The target is a DUF1492 domain-containing protein from Veillonella: MTAKEELIQIRQIDKALRSTELEIARCRADIYSVHAVDYSAERVSGGSHQDIADKIAILTELLDKANREWDQLINLRTEIRQKIANIDSYVLRAVLIEYYVLQKNWEQVADDMGYSIQHVYRIHGKALQAYQSKNYKDERE

The starting design is a 75-residue minibinder: MRRKTRRERLLFFLDLAGIYVAQKRAAYENANPERVRFLSPLLSALRKFARRTLSGDDDDDDDELFAAYRKFRAQ

This is the structural model for those sequences.
Amino acid sequence: MTAKEELIQIRQIDKALRSTELEIARCRADIYSVHAVDYSAERVSGGSHQDIADKIAILTELLDKANREWDQLINLRTEIRQKIANIDSYVLRAVLIEYYVLQKNWEQVADDMGYSIQHVYRIHGKALQAYQSKNYKDERE
Amino acid sequence: MRRKTRRERLLFFLDLAGIYVAQKRAAYENANPERVRFLSPLLSALRKFARRTLSGDDDDDDDELFAAYRKFRAQ
């Protein structure tokens, strides 16, 4: 696995987790809505109790999915921070922290570091090489 | 201690599910790994509630769920 492939994973997992968070919010809203409507109608339908139970089961599965994604994301971020710390240059570490750990876009990274965006891209390329060299066995066989 | 209605317990469950997600997101954004482990008992309480609701069996686990609710709602 290359440095870029590993570092991109943290951004990809966070995006997947935000989608799961939205599914949870939607599922909670559905249960709130069904509860309000069905009980104001007051009479009857054995089907509505089964529908709420099915929705609770779905919500619980989504919570379990989010928990697994949270565990993956938190563990990966901890690991990536330790590997970034192995890089000697403060500037190279800063670019990787700002973009991958803090999830900033490139314009924010450039603004916060006080560089042009083209300079940040060059630093990022060097930072990926340093990350690879310090943390992965060399595959130049 | 007064027994809670099924409606009251469902609403508490939905609130706690929202609190769990929000607290996990905050713990991640603050890079606070000890807070992550603190939240595992809350997920466990949510799972127990869902399982018992699906089986139709209501018991003393309500105290644990309502204690978690009071703790996080007071935030």

The site runs along the target's helices. At one end are target residues Ile31, Tyr32, His35 and Ile56; Ile24, Leu59 and Leu63 line the middle; and at the other end Trp70 and Ile74 lie near the charged Asp14, Arg18, Glu21 and Arg77. The binder lays its first helix along this surface, with its second helix alongside.

All structures and effects here are computed rather than measured, and come from comparing predicted interfaces. Each candidate is made from, and judged against, the best design so far, called the reference.

## Candidate 1: R7S

Arg7, early in the binder's first helix, rests against target His35 and hydrogen bonds to it. With serine here, the predicted effect is neutral, and the starting design remains the reference. Ser7 makes the same kinds of contact with His35, which suggests that they need neither arginine's length nor its charge.

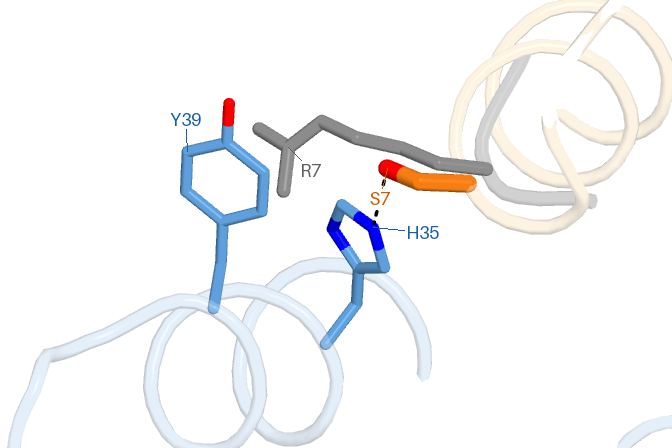
R7S near target His35 and Tyr39, with the old side chain in gray, the new one in orange and target residues in blue. Dashes in these pictures mark polar contacts in a single prediction; the discussion ignores those that don't recur across predictions.

## Candidate 2: L10Y

A turn further along, binder Leu10 sits among target Ile31, His35 and Ile56. The tyrosine candidate ranks about level with the reference and is not kept. Tyr10 holds on to His35 and Ile56 while trading Ile31 for Ile52, so there seems to be room for a ring, though little to gain from one.

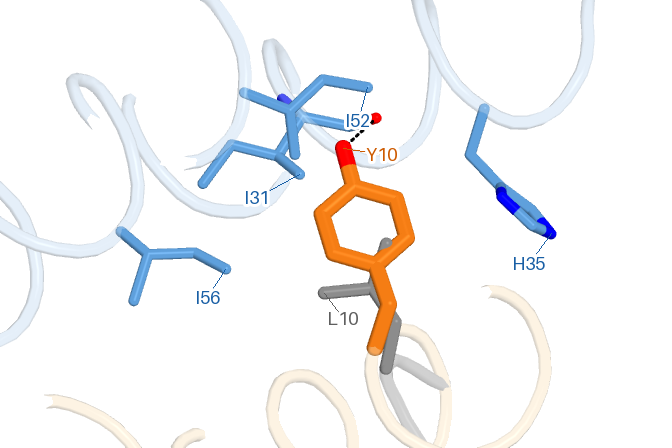
L10Y with target Ile31, His35, Ile52 and Ile56.

## Candidate 3: R25Y

Arg25, in the binder's first helix, forms salt bridges with target Asp14 and Glu21 and lies against Trp70 and the like-charged Arg18. Tyrosine makes the design far less likely to bind, by the model. The prediction is too uncertain to show what Tyr25 touches, but the loss of a positive charge facing the acidic residues is a plausible cause.

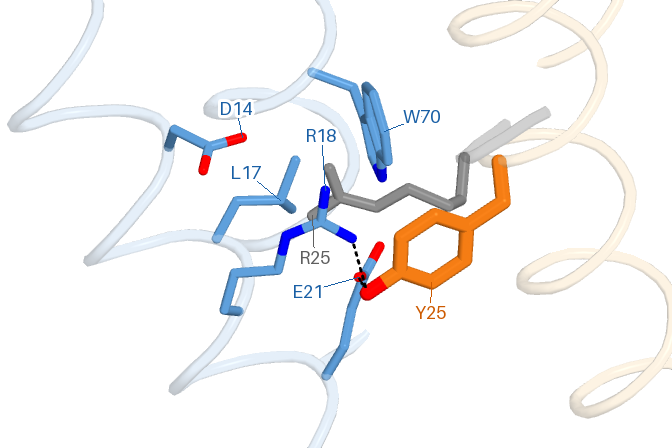
R25Y with target Asp14, Arg18, Glu21 and Trp70.

## Candidate 4: Y28F

Late in the first helix, binder Tyr28 contacts target Trp70, Leu73 and Arg77, and its backbone hydrogen bonds to Arg77. Phenylalanine removes only the hydroxyl, and predicted binding is weaker. Phe28 keeps all those interactions, although binder Val36 loses touch with target Ile74. The hydroxyl may help seat this end of the binder, but the ring's own contacts don't explain the drop.

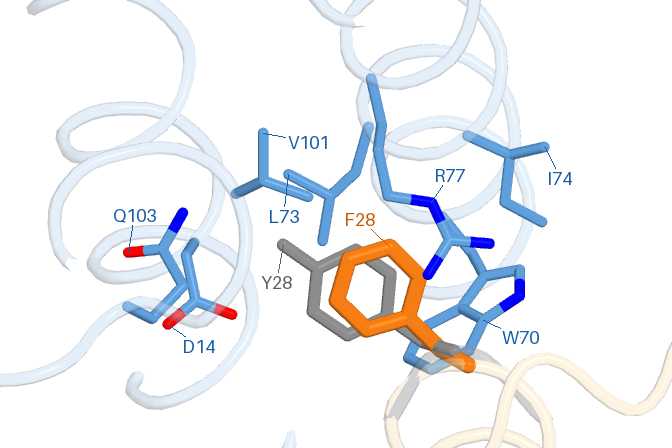
Y28F with target Trp70, Leu73, Ile74 and Arg77.

## Candidate 5: V36Y

Val36, in the binder's second helix, leans on target Ile74. Putting tyrosine here leaves the ranking essentially unchanged, so valine stays. Tyr36 meets the same isoleucine and finds no new partner, which probably explains why the extra bulk counts for little.

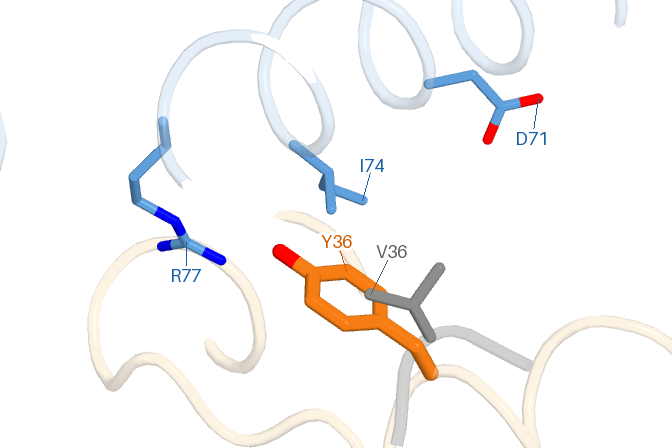
V36Y with target Asp71, Ile74 and Arg77.

## Candidate 6: L14R

Binder Leu14, in the first helix, lies against target Arg28, Ile31 and Tyr32, with a hydrogen bond from its backbone to Arg28. By the model, the arginine candidate is about as likely to bind as the reference, which stands.

Arg14 retains the interactions with Arg28 and Ile31 and adds a hydrogen bond to the Ile31 backbone, but gives up Tyr32. Elsewhere, binder Phe13 and Leu54 pick up target Leu63 and Ile56 respectively, while binder Arg7 lets go of target His35. Gains and losses may simply cancel.

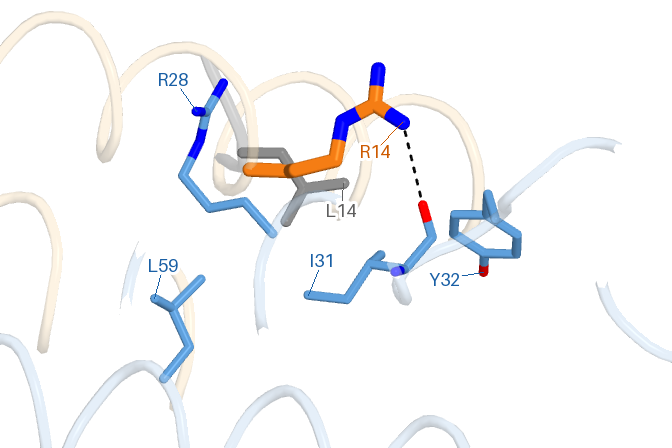
L14R with target Arg28, Ile31, Tyr32 and Leu59.

## Candidate 7: L10A

This mutation trims binder Leu10, the neighbor of target Ile31, His35 and Ile56, to a methyl group. The predicted effect is strongly negative. Ala10 makes no lasting contact with the target. Since tyrosine is tolerated here, the position appears to need a side chain large enough to reach this mostly nonpolar patch, with some freedom in shape.

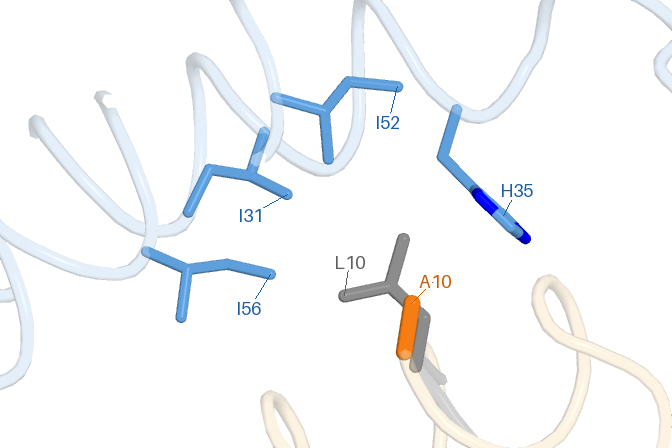
L10A with target Ile31, His35, Ile52 and Ile56.

## Candidate 8: R25M

Methionine, long and flexible but uncharged, replaces binder Arg25, the salt-bridge partner of target Asp14 and Glu21. The candidate ranks far worse. Met25 settles against target Leu17 and Glu21 with no salt bridges, and binder Val21 loses its contact with Glu21. Together with the tyrosine result, this suggests that nonpolar packing cannot stand in for the charge pairing.

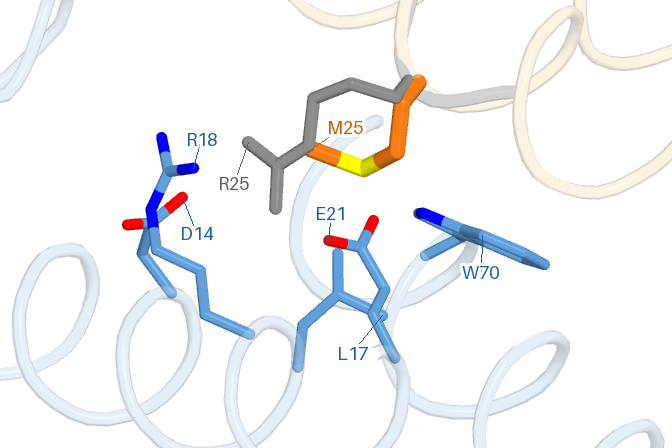
R25M with target Asp14, Leu17, Arg18 and Glu21.

## Candidate 9: V21F

Val21, in the binder's first helix, fits against target Glu21 and Ile24. Phenylalanine here is expected to hurt a great deal. No reliable arrangement of the complex emerges, so the ring's contacts are unknown. It may be too large for the space between the helices.

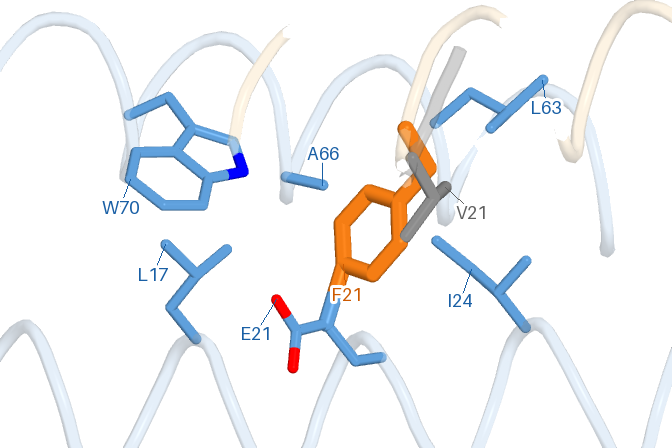
V21F with target Glu21, Ile24, Leu63 and Trp70.

## Candidate 10: A27Q

Binder Ala27, near the end of the first helix, has no consistent contact with the target. With glutamine, the design ranks worse. Gln27 finds no partner either; the backbone of binder Asp15 gains a hydrogen bond to target Tyr32, and binder Val36 parts from target Ile74. These shifts offer no clear explanation, though alanine's strong preference for a helix might matter.

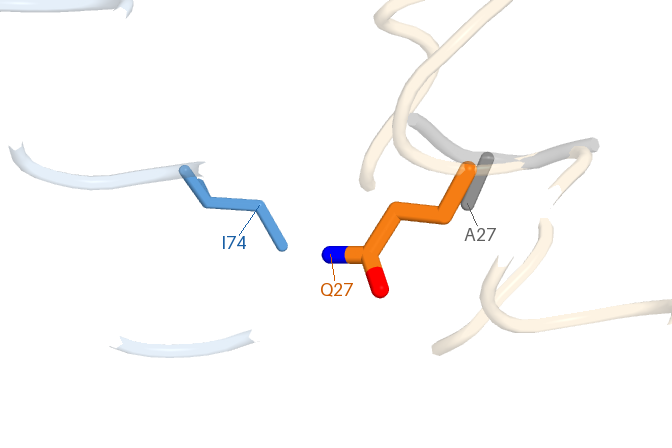
A27Q with target Ile74.

## Candidate 11: A27P

The same binder alanine, still without a target partner, now becomes proline. Predicted binding is much weaker, and the model cannot place the binder with confidence. Proline lacks the amide hydrogen that a helix uses for backbone hydrogen bonding, so it probably distorts the stretch carrying binder Arg25 and Tyr28.

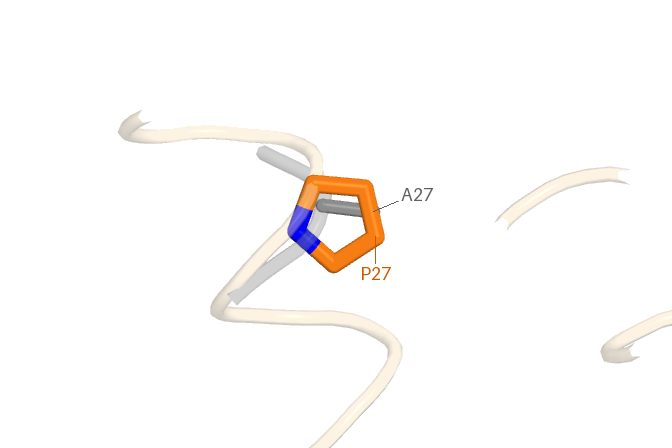
A27P, with no target residue close enough to be drawn.

## Candidate 12: L46Y

Leu46, in the binder's second helix, only grazes target Leu63. Exchanging it for tyrosine has a large negative predicted effect. Tyr46 does make fuller contact with Leu63, but binder Ala50 loses target Thr60, and binder Arg7 loses its hydrogen bond to target His35. The larger ring may shift the helices, gaining a local contact at the expense of the wider fit.

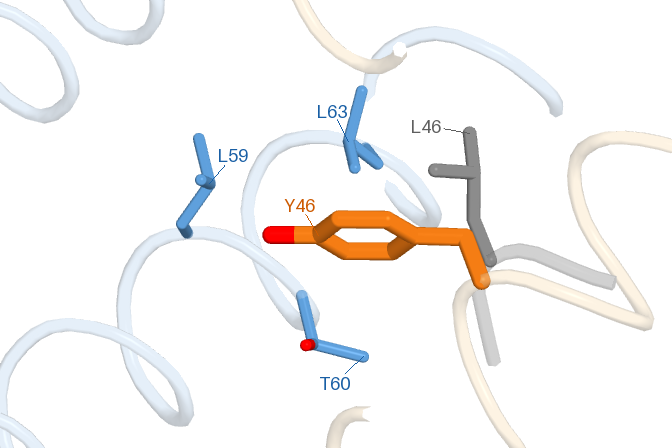
L46Y with target Leu59, Thr60 and Leu63.

## Candidate 13: A31D

Ala31 sits in the loop between the binder's first and second helices, just brushing target Arg77. Aspartate here is expected to help, and this candidate becomes the reference.

Asp31 forms salt bridges with target Arg77 and Arg81. Binder Arg37 also gains contact with target Ile74 and a hydrogen bond to Asn75, and the backbone of binder Asp15 bonds to target Tyr32. In return, binder Leu10 and Ala50 lose target Ile31 and Thr60 respectively. The likeliest source of the gain is the carboxylate, which complements a basic patch that alanine leaves almost unused.

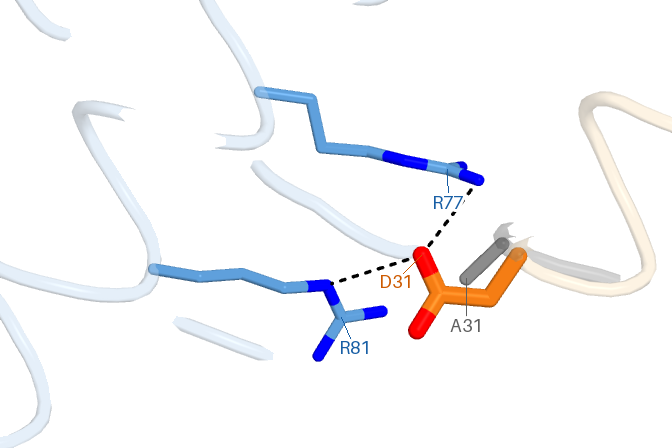
A31D with target Arg77 and Arg81.

## Candidate 14: A17V

In the reference, now carrying Asp31, binder Ala17 lies midway along the first helix, only just within reach of target Arg28 and Leu63. Valine makes predicted binding stronger, and the mutation joins A31D in a new reference.

Val17 nestles against target Arg28, Leu59 and Leu63. Its extra methyl groups seem to fill a gap in the largely hydrophobic middle of the interface. That apparently outweighs the loss of a hydrogen bond between binder Ser40 and target Asn67, and of contact between binder Arg47 and target Thr60.

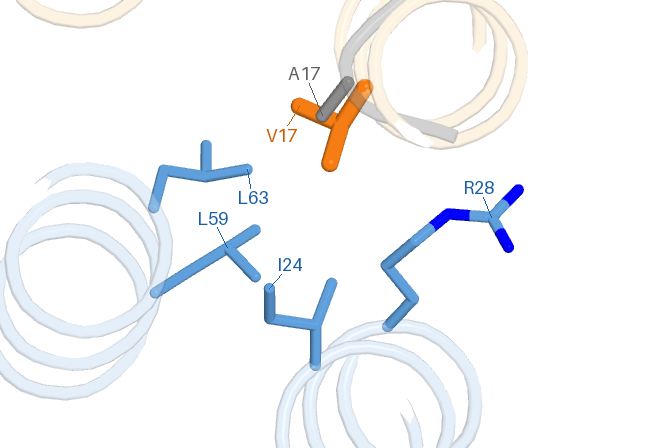
A17V with target Ile24, Arg28, Leu59 and Leu63.

## Candidate 15: R6K

In this reference, Arg6 of the binder's first helix forms a salt bridge with target Glu42, and both touches and hydrogen bonds to His49. Lysine is expected neither to help nor to hurt, and is not carried forward. Lys6 keeps the hydrogen bond and meets target Tyr39, but loses the salt bridge and the packing against His49. Either those contribute little or the new contact makes up for them.

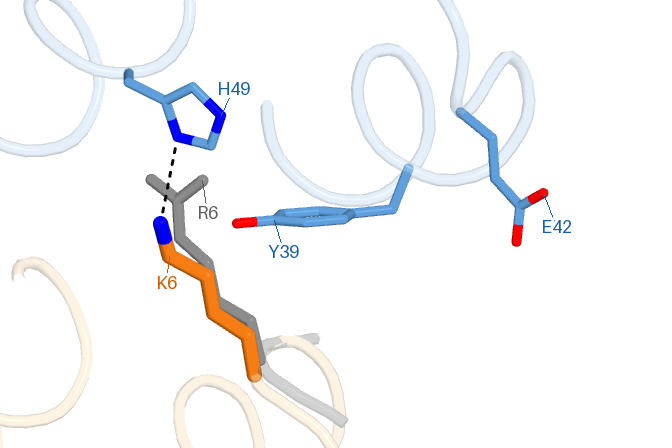
R6K with target Tyr39, Glu42 and His49.

## Candidate 16: R7S

Serine again replaces binder Arg7, which in the current reference hydrogen bonds to the backbone of target His35 and rests on Tyr39. The candidate ranks about the same, leaving the reference in place. Ser7 hydrogen bonds to His35 and touches both residues, while binder Arg6 stops packing against target His49 and binder Asp15 loses its backbone bond to target Tyr32. As before, a small polar side chain seems sufficient.

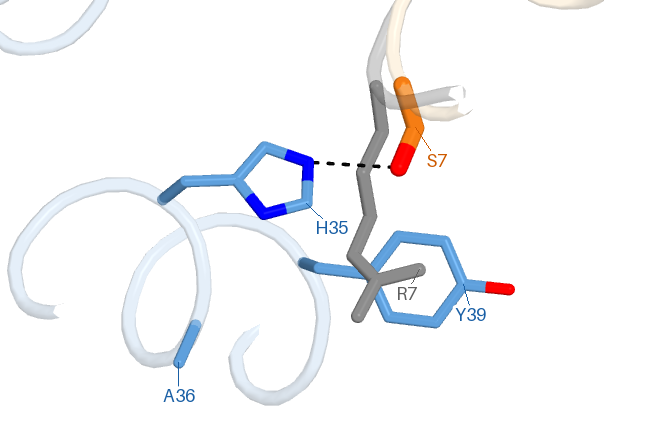
R7S with target His35, Ala36 and Tyr39.

## The resulting design

The best design overall carries A17V and A31D. It ranks better than the start, and its interface is predicted with confidence.

Its sequence is: MRRKTRRERLLFFLDLVGIYVAQKRAAYENDNPERVRFLSPLLSALRKFARRTLSGDDDDDDDELFAAYRKFRAQ

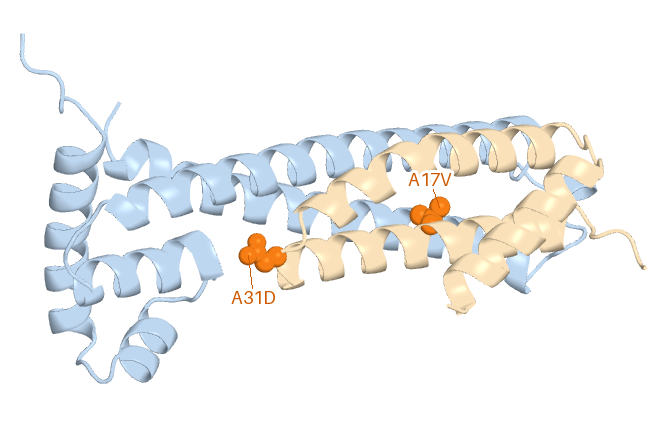
The whole final complex, with the target in pale blue, the binder in pale orange and the side chains changed by A17V and A31D as orange spheres.

## What this target wants from a binder

The predictions favor a helix with a closely fitted hydrophobic face. Binder position 10 needs enough bulk to reach target His35 and Ile56, which leucine or tyrosine supplies. Valine suits position 17, against target Arg28, Leu59 and Leu63, and also position 21, against target Ile24 and Trp70. At binder position 28, tyrosine is preferred to phenylalanine beside target Trp70, Leu73 and Arg77.

They also favor complementary charges at that end of the site: arginine at binder position 25 for target Asp14 and Glu21, and aspartate at position 31 for target Arg77 and Arg81. Binder positions 6, 7, 14 and 36 accept the alternatives tried, with no predicted gain.

By the model, the things to avoid in the binder are shrinking position 10 to alanine, removing the charge at 25, putting aromatic rings at 21 or 46, and replacing the helical Ala27 with glutamine or, above all, proline.